Reading the interface between a minibinder and a polyketide cyclase/dehydrase

The target is a protein from Asticcacaulis, annotated as a polyketide cyclase/dehydrase; the sequence shown may be one domain of it.

Target sequence: MALKVEKRIGIQTPVDTVYEILQDIEGWVQWSPIHKEAKGKLGFGAPVRFMEHYEGLGDWEINGFVSDWSPLSHIHIGVPKKFYEGSLIRFYELNILSDTACDFAIGAQFSGFLSEREGKKYRSYLREGFAKFAEALKAKAEGTI

The binder is a helical miniprotein of 63 residues.

Starting design: SRRERAFRKDIEKYREALRDLAEALRALAEARGDRERRRARYEVEYLLSKVIYYYRMILRFFQ

In silico complex, binder last:
């Protein structure tokens, strides 16, 4: 059984534009309102580190690895946890709607008894932060440049 | 054995990734225009990472 916290947004650009922004993980600090730090480079099993800030909750450190990835489609970051804590996956997913539009989703999946309880406790803060991330990504992709 | 089955699966994944990488490199060489070339480059980078990953998994069998 799993708890999923997710925000979706339509972006009026080709999927390529959004992916180019997302694949540059270390560039996220330049535009994402929730990232204080973003370290890593895409590669199977490659380490990724985020220091995120959620209004009302505070700072949240993520130390994970690229657990799955496909260009123009998705990036999944697995967060290793002790066996009794369950698991956490952060996901960033794209779907093509047309040559000029795509759909973006950002989220977290909490699996396991303790992980799901933690997810429920924080889900409103995460939804707000994910919404801010999604809106900023949309603004950057659709921006005047 | 389970260990040997995993090893054979890793070999098959490695071979598959090599074939896909070869095809992606051909697509990159034949790409016309910035968008097609950029997408081909993304695919090559992805497949190269996959090749390296499965090669490492194969080598762990001999540790």
């Amino acid at each position: 059984m799993a708890l999923k916290v997710e925000k979706r947004i339509g972006i009026q650009t080709p999927v390529d534009t959004v992916y180019e922004i997302l694949q540059d993980i270390e560039g996220w600090v330049q535009w994402s309102p929730i990232h204080k730090e973003a370290k890593g480079k895409l590669g199977f099993g490659a380490p990724v580190r985020f220091m995120e800030h959620y209004e009302g909750l505070g700072d949240w450190e993520i130390n994970g690895f690229v657990s799955d990835w496909s260009p123009l489609s998705h990036i999944h970051i697995g967060v290793p946890k002790k066996f009794y804590e369950g698991s956490l996956i952060r996901f960033y997913e794209l779907n093509i709607l047309s040559d000029t539009a795509c759909d973006f989703a950002i989220g977290a999946q909490f699996s396991g008894f303790l992980s799901e309880r933690e997810g429920k406790k924080y889900r409103s803060y995460l939804r707000e932060g994910f919404a801010k991330f999604a809106e900023a990504l949309k603004a950057k992709a659709e921006g005047t440049i | 054995s389970r260990r040997e089955r995993a090893f054979r699966k890793d070999i098959e994944k490695y071979r598959e990734a090599l074939r896909d990488l070869a095809e992606a490199l051909r697509a990159l060489a034949e790409a016309r225009g910035d968008r097609e070339r950029r997408r081909a480059r993304y695919e090559v980078e992805y497949l190269l990472s996959k090749v390296i990953y499965y090669y490492r998994m194969i080598l762990r069998f001999f540790q």

The site on the target combines helical residues (Val15, Asp16, Tyr19, Glu20, Gln23), strand residues (Trp69, Ser70) and loop residues (Gly43, Phe44, Pro71, Leu72). The binder meets it with helix 2, through Arg35, Arg39, Tyr42, Tyr46, Ser49, Lys50 and Tyr53. All structures and outcomes here are computed predictions, not laboratory measurements. Each step applies mutations to the binder and compares the result with the best design so far.

Step 1. R39Q replaces an arginine that forms a salt bridge with the target's Asp16 and rests against its Leu72. The binder is predicted to be looser than the starting design, which stays. No reliable pose emerges, but a plausible cause is that glutamine is too short and lacks the charge to serve both partners.

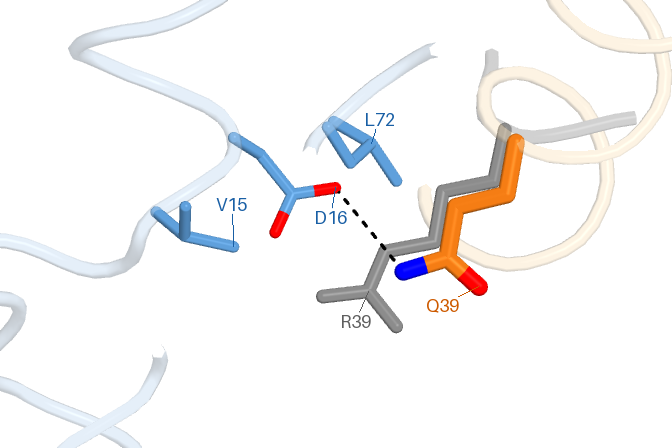
R39Q near the target's Val15, Asp16 and Leu72, with the old side chain gray, the new one orange and target residues blue. The close-ups each come from a single predicted structure, whose polar contacts are dashed; only those that persist from model to model count as bonds in the text.

Step 2. S49N changes a serine that hydrogen-bonds to the backbone of the target's Phe44 and touches its Trp69. Our calculations indicate a roughly neutral effect on complex formation, and serine stays. Asparagine keeps both contacts and adds the target's Gly43, so another compact polar residue seems to fit. Elsewhere, binder Tyr46 reaches target Ser70, while binder Arg35 loses its salt bridge to target Asp16.

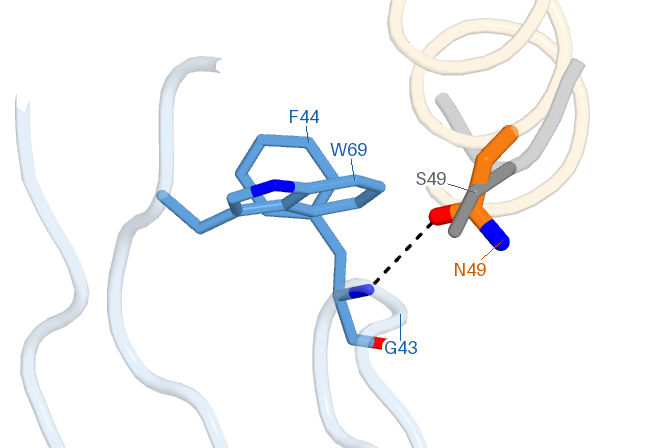
S49N beside the target's Gly43, Phe44 and Trp69.

Step 3. L18V alters a helix 1 residue with no lasting target contact, and Y46W alters a tyrosine lying against the target's Phe44, Trp69 and Pro71. Carrying both, the binder is improved in predicted binding and becomes the best design so far. Val18 stays off the target, whereas Trp46 keeps tyrosine's partners, adds Ser70 and hydrogen-bonds to the backbone of Trp69. The larger ring with its NH donor is a plausible cause, though the two mutations are not separated.

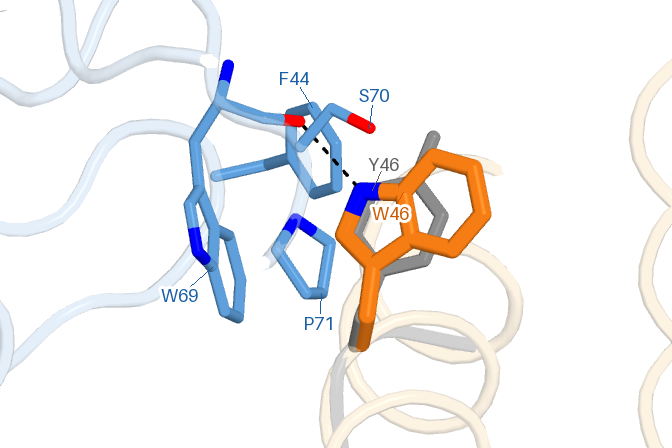
Y46W among the target's Phe44, Trp69, Ser70 and Pro71.

Step 4. W46R removes that tryptophan, with its broad packing and backbone hydrogen bond. Swapping in arginine is expected to leave a weaker binder, so Trp46 stays. Arg46 touches the same target residues but lacks the hydrogen bond, and binder Ser49 loses target Trp69. A new salt bridge from binder Arg38 to target Asp16 apparently cannot compensate.

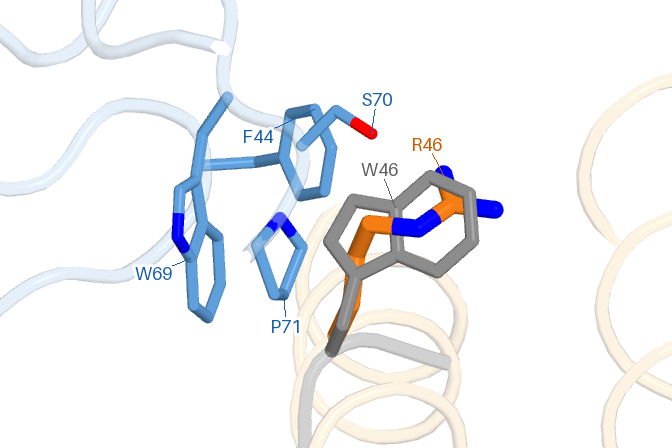
W46R against the target's Phe44, Trp69, Ser70 and Pro71.

Step 5. R35K changes an arginine paired with the target's Asp16, and Y42K changes a tyrosine that packs against its Tyr19, Pro71 and Leu72 and, in the current design, hydrogen-bonds to its Glu20. Engineered into the best design so far, the pair loosens modelled binding and is dropped. Neither lysine holds a contact, the pose shifts, and binder Ser49 loses both its partners. Either mutation could be responsible.

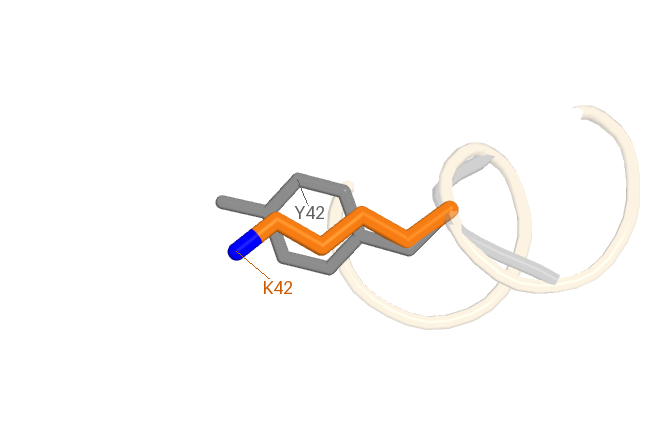
Y42K, with the old binder laid onto the new pose and no target residue close enough to draw.

Step 6. L21Y replaces a helix 1 leucine that makes no consistent contact with the target. The prediction is a tighter binder, which becomes the best design so far. Tyr21 makes no consistent contact either, so the interface does not explain the gain.

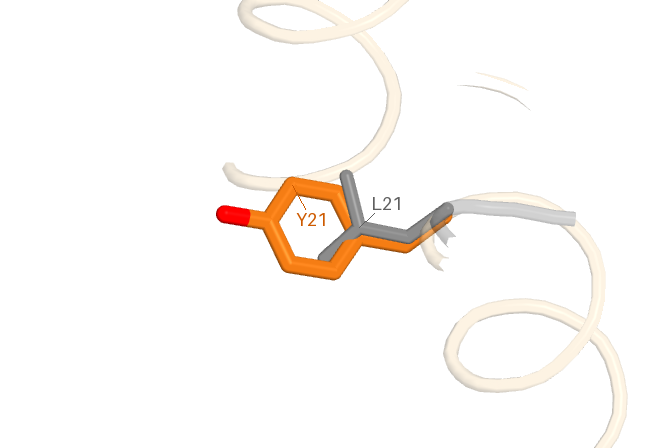
L21Y, with no target residue close enough to draw.

Step 7. Y42T removes the ring that covers the target's Tyr19, Pro71 and Leu72 and bonds to its Glu20. Our calculations indicate that this strongly disfavors complex formation, and Tyr42 stays. Threonine reaches only Pro71, and binder Arg35 and Ser49 lose their contacts too. A large ring here may help seat the whole helix.

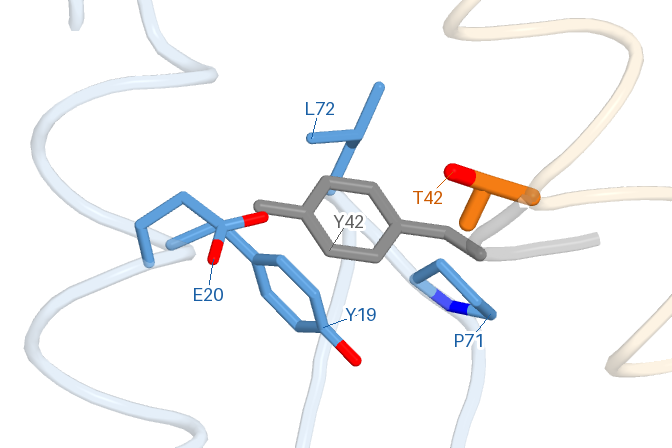
Y42T near the target's Tyr19, Glu20, Pro71 and Leu72.

Step 8. R35H and R39H replace both arginines paired with the target's Asp16; the latter also touches its Leu72. Carrying them, the binder is severely impaired in predicted binding, and both are discarded. His35 only grazes Asp16, while His39 hydrogen-bonds to it and keeps Leu72. Histidine is shorter and mostly uncharged, so the lost salt bridges probably matter, although each position's share is unknown.

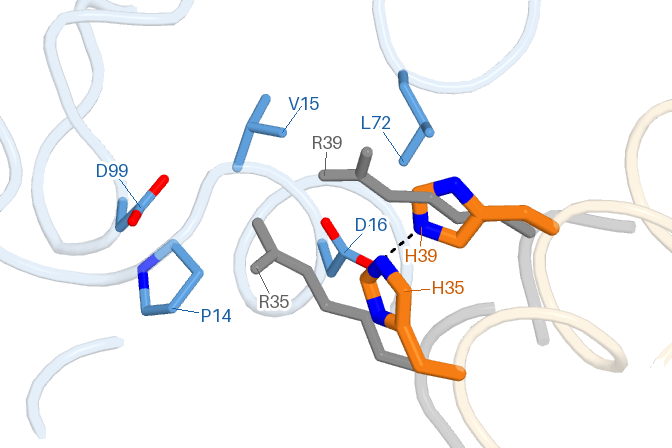
R35H and R39H near the target's Val15, Asp16, Leu72 and Asp99.

Step 9. Y42R puts a positive charge in place of the tyrosine that contacts the target's Tyr19, Glu20, Pro71 and Leu72. Swapping it in is expected to give a much weaker binder, so tyrosine remains. Arg42 forms salt bridges with Asp16 and Glu20 and keeps Tyr19 and Pro71, but loses Leu72. Binder Arg35 switches from target Asp16 to Asp99, and binder Ser49 detaches. Charge pairing appears to be a poor substitute for a ring here.

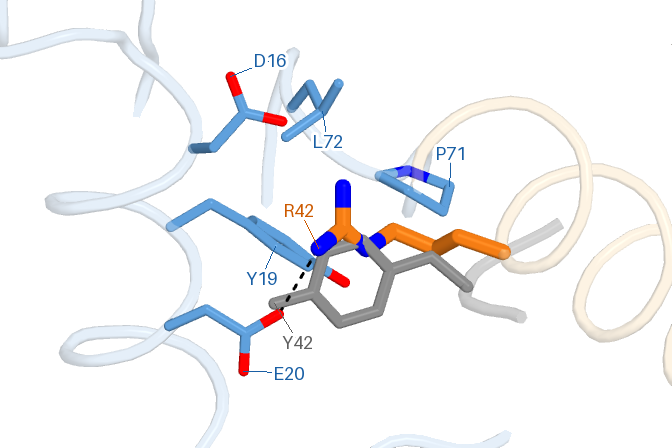
Y42R among the target's Asp16, Tyr19, Glu20, Pro71 and Leu72.

Step 10. Y42W exchanges the same tyrosine, with its packing and its hydrogen bond to target Glu20, for a double ring. Engineered into the best design so far, the mutation tightens predicted binding and is carried forward. Trp42 gives up the hydrogen bond but packs against Tyr19, Glu20, Pro71 and Leu72. Broad coverage seems to be worth more than that polar contact.

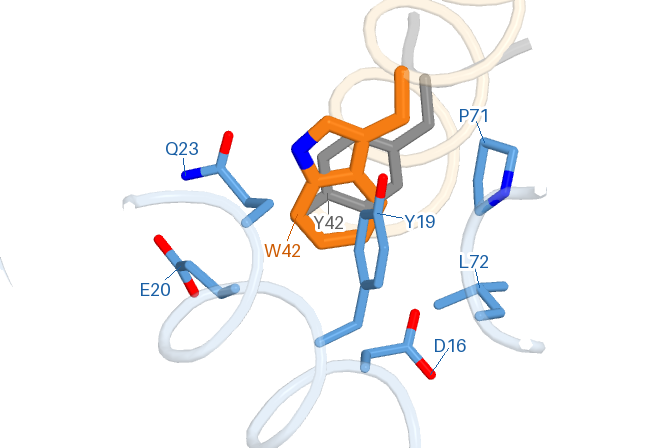
Y42W among the target's Tyr19, Glu20, Pro71 and Leu72.

Step 11. S49F replaces the serine that sits against the target's Trp69 and bonds to its Phe44 backbone. The binder is predicted to be far looser, and Ser49 stays. The complex has no dependable pose. Phenylalanine cannot make the side-chain hydrogen bond and is probably too bulky so near the loop.

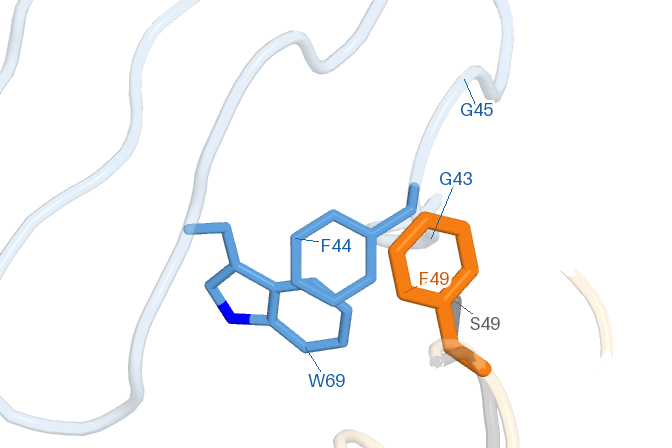
S49F laid onto the earlier design's pose, beside the target's Gly43, Phe44, Gly45 and Trp69.

Step 12. R38L changes an arginine that just brushes the target's Glu20, and W46V changes the tryptophan spanning its Phe44, Trp69, Ser70 and Pro71. Our calculations indicate that the pair disfavors complex formation, and neither is kept. Leu38 remains marginal, while Val46 loses Ser70 and the backbone hydrogen bond. On the binder, Glu45 now touches target Trp69 and Ser49 no longer does. The smaller residue at 46 is the likelier cause, though it is not isolated.

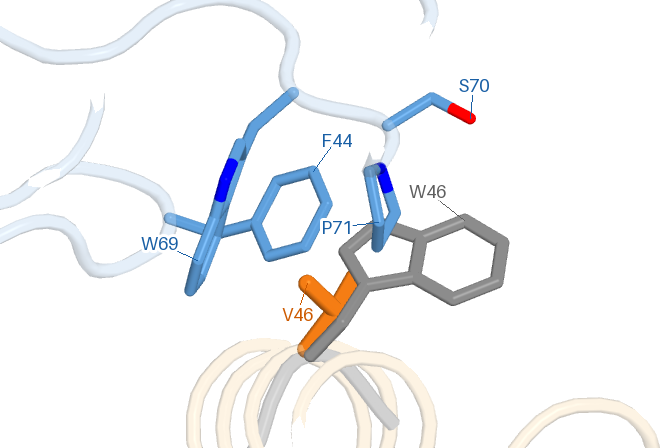
W46V near the target's Phe44, Trp69, Ser70 and Pro71.

Step 13. W46R again replaces the tryptophan bonded to the target's Trp69 backbone, now in a binder with Tyr21 and Trp42. Carrying it, the binder is impaired in modelled binding, so Trp46 remains. As in step 4, arginine keeps the packing partners but not the hydrogen bond, suggesting that touching the same residues is not enough.

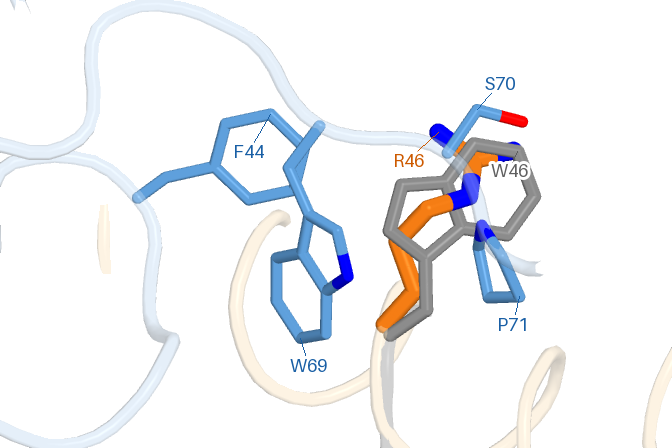
W46R beside the target's Phe44, Trp69, Ser70 and Pro71.

Step 14. K50W replaces a lysine that leans on the target's Phe44. Swapping in tryptophan is predicted to leave a much weaker binder, and lysine stays. With no trustworthy pose to inspect, we can only infer that the rigid ring crowds a space that a flexible chain fits.

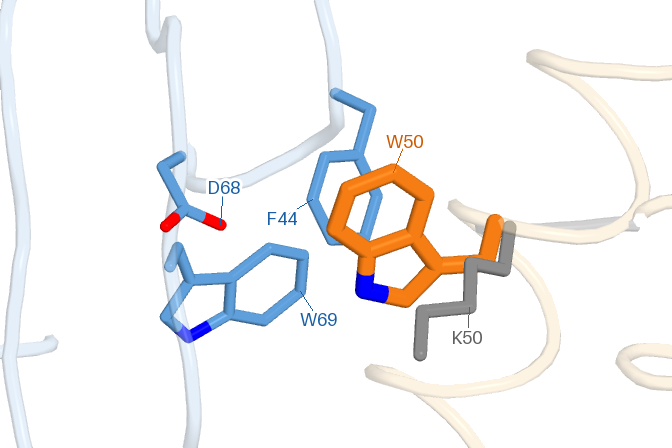
K50W laid onto the earlier design's pose, near the target's Phe44, Asp68 and Trp69.

Step 15. R35D reverses a charge paired with the target's Asp16, and S49M replaces the serine contacting its Phe44 and Trp69. Engineered in together, they greatly loosen predicted binding and are dropped. No convincing pose is found. Aspartate may repel Asp16, and methionine may be too large and nonpolar, but the two effects cannot be told apart.

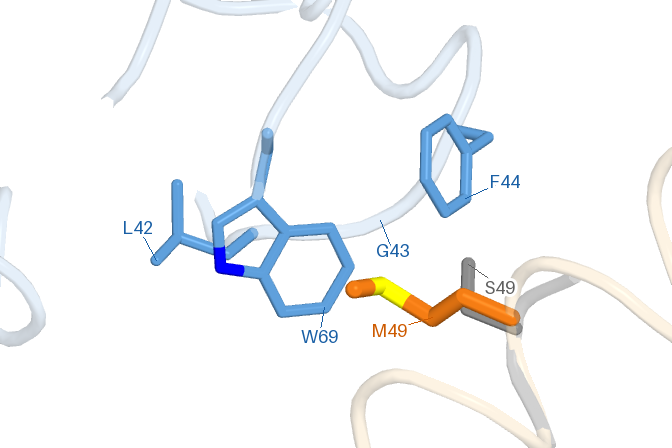
S49M laid onto the earlier design's pose, near the target's Leu42, Gly43, Phe44 and Trp69.

Step 16. E43Q neutralizes a glutamate that only skims the target's Pro71. The binder is predicted to be on par with the best design so far, which is retained. Gln43 is equally peripheral, so this charge seems to matter little.

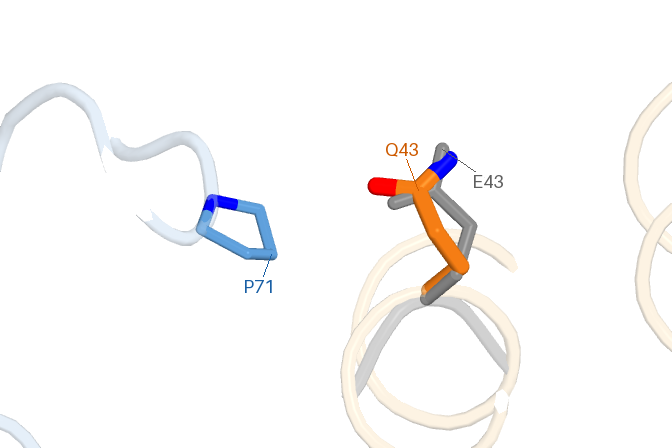
E43Q next to the target's Pro71.

Step 17. K50A trims the lysine resting on the target's Phe44. Our calculations indicate that this is about neutral toward complex formation, and Lys50 stays. Alanine still touches Phe44, suggesting that the contact needs only the base of the side chain.

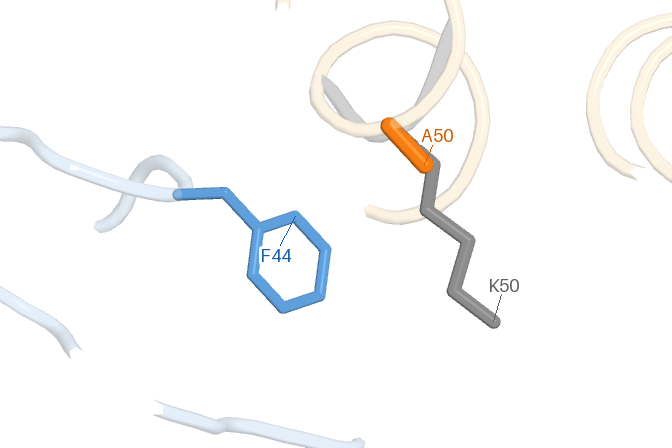
K50A next to the target's Phe44.

Step 18. W42F shrinks the ring lying on the target's Tyr19, Glu20, Pro71 and Leu72. Carrying it, the binder is impaired in predicted binding, and Trp42 is kept. Phenylalanine picks up Gln23 but loses Leu72, so a single ring probably covers this patch less well.

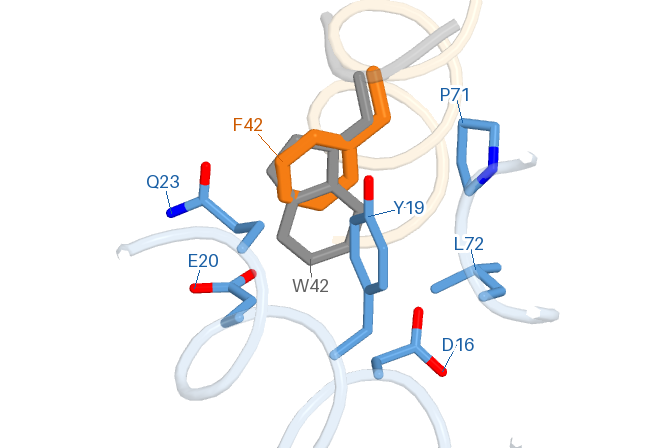
W42F among the target's Tyr19, Glu20, Gln23, Pro71 and Leu72.

The best design overall comes from step 10 and carries L18V, L21Y, Y42W and Y46W. It is predicted to bind far better than the starting design, with a confidently modelled interface.

Final design: SRRERAFRKDIEKYREAVRDYAEALRALAEARGDRERRRARWEVEWLLSKVIYYYRMILRFFQ

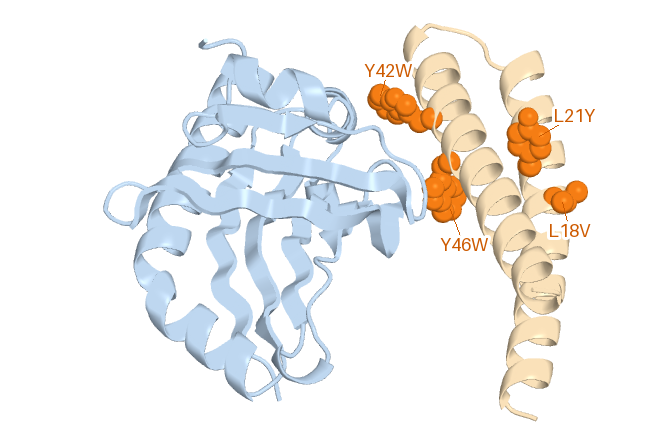
The whole final complex, with the target pale blue, the binder pale orange and side chains that differ from the start as orange spheres.

For this target, the predictions favor two tryptophans on helix 2 of the binder. Trp42 covers the target's Tyr19, Glu20, Pro71 and Leu72, while Trp46 covers its Phe44, Trp69, Ser70 and Pro71 and bonds to the Trp69 backbone. Smaller or positively charged replacements fare worse at both positions. The predictions also favor arginines facing the target's Asp16, with clearer evidence for binder position 39 than for 35, which is never changed alone.

Near the target's Phe44 loop, where binder Tyr53 also rests, they favor a compact hydrogen-bonding residue at binder position 49, serine or asparagine, and accept lysine or alanine at 50. Binder position 43 tolerates losing its charge, and Tyr21 helps for reasons the contacts do not show. The main things to avoid are bulky rings at 49 and 50, loss of positive charge opposite Asp16, and trading the ring at 42 for salt bridges.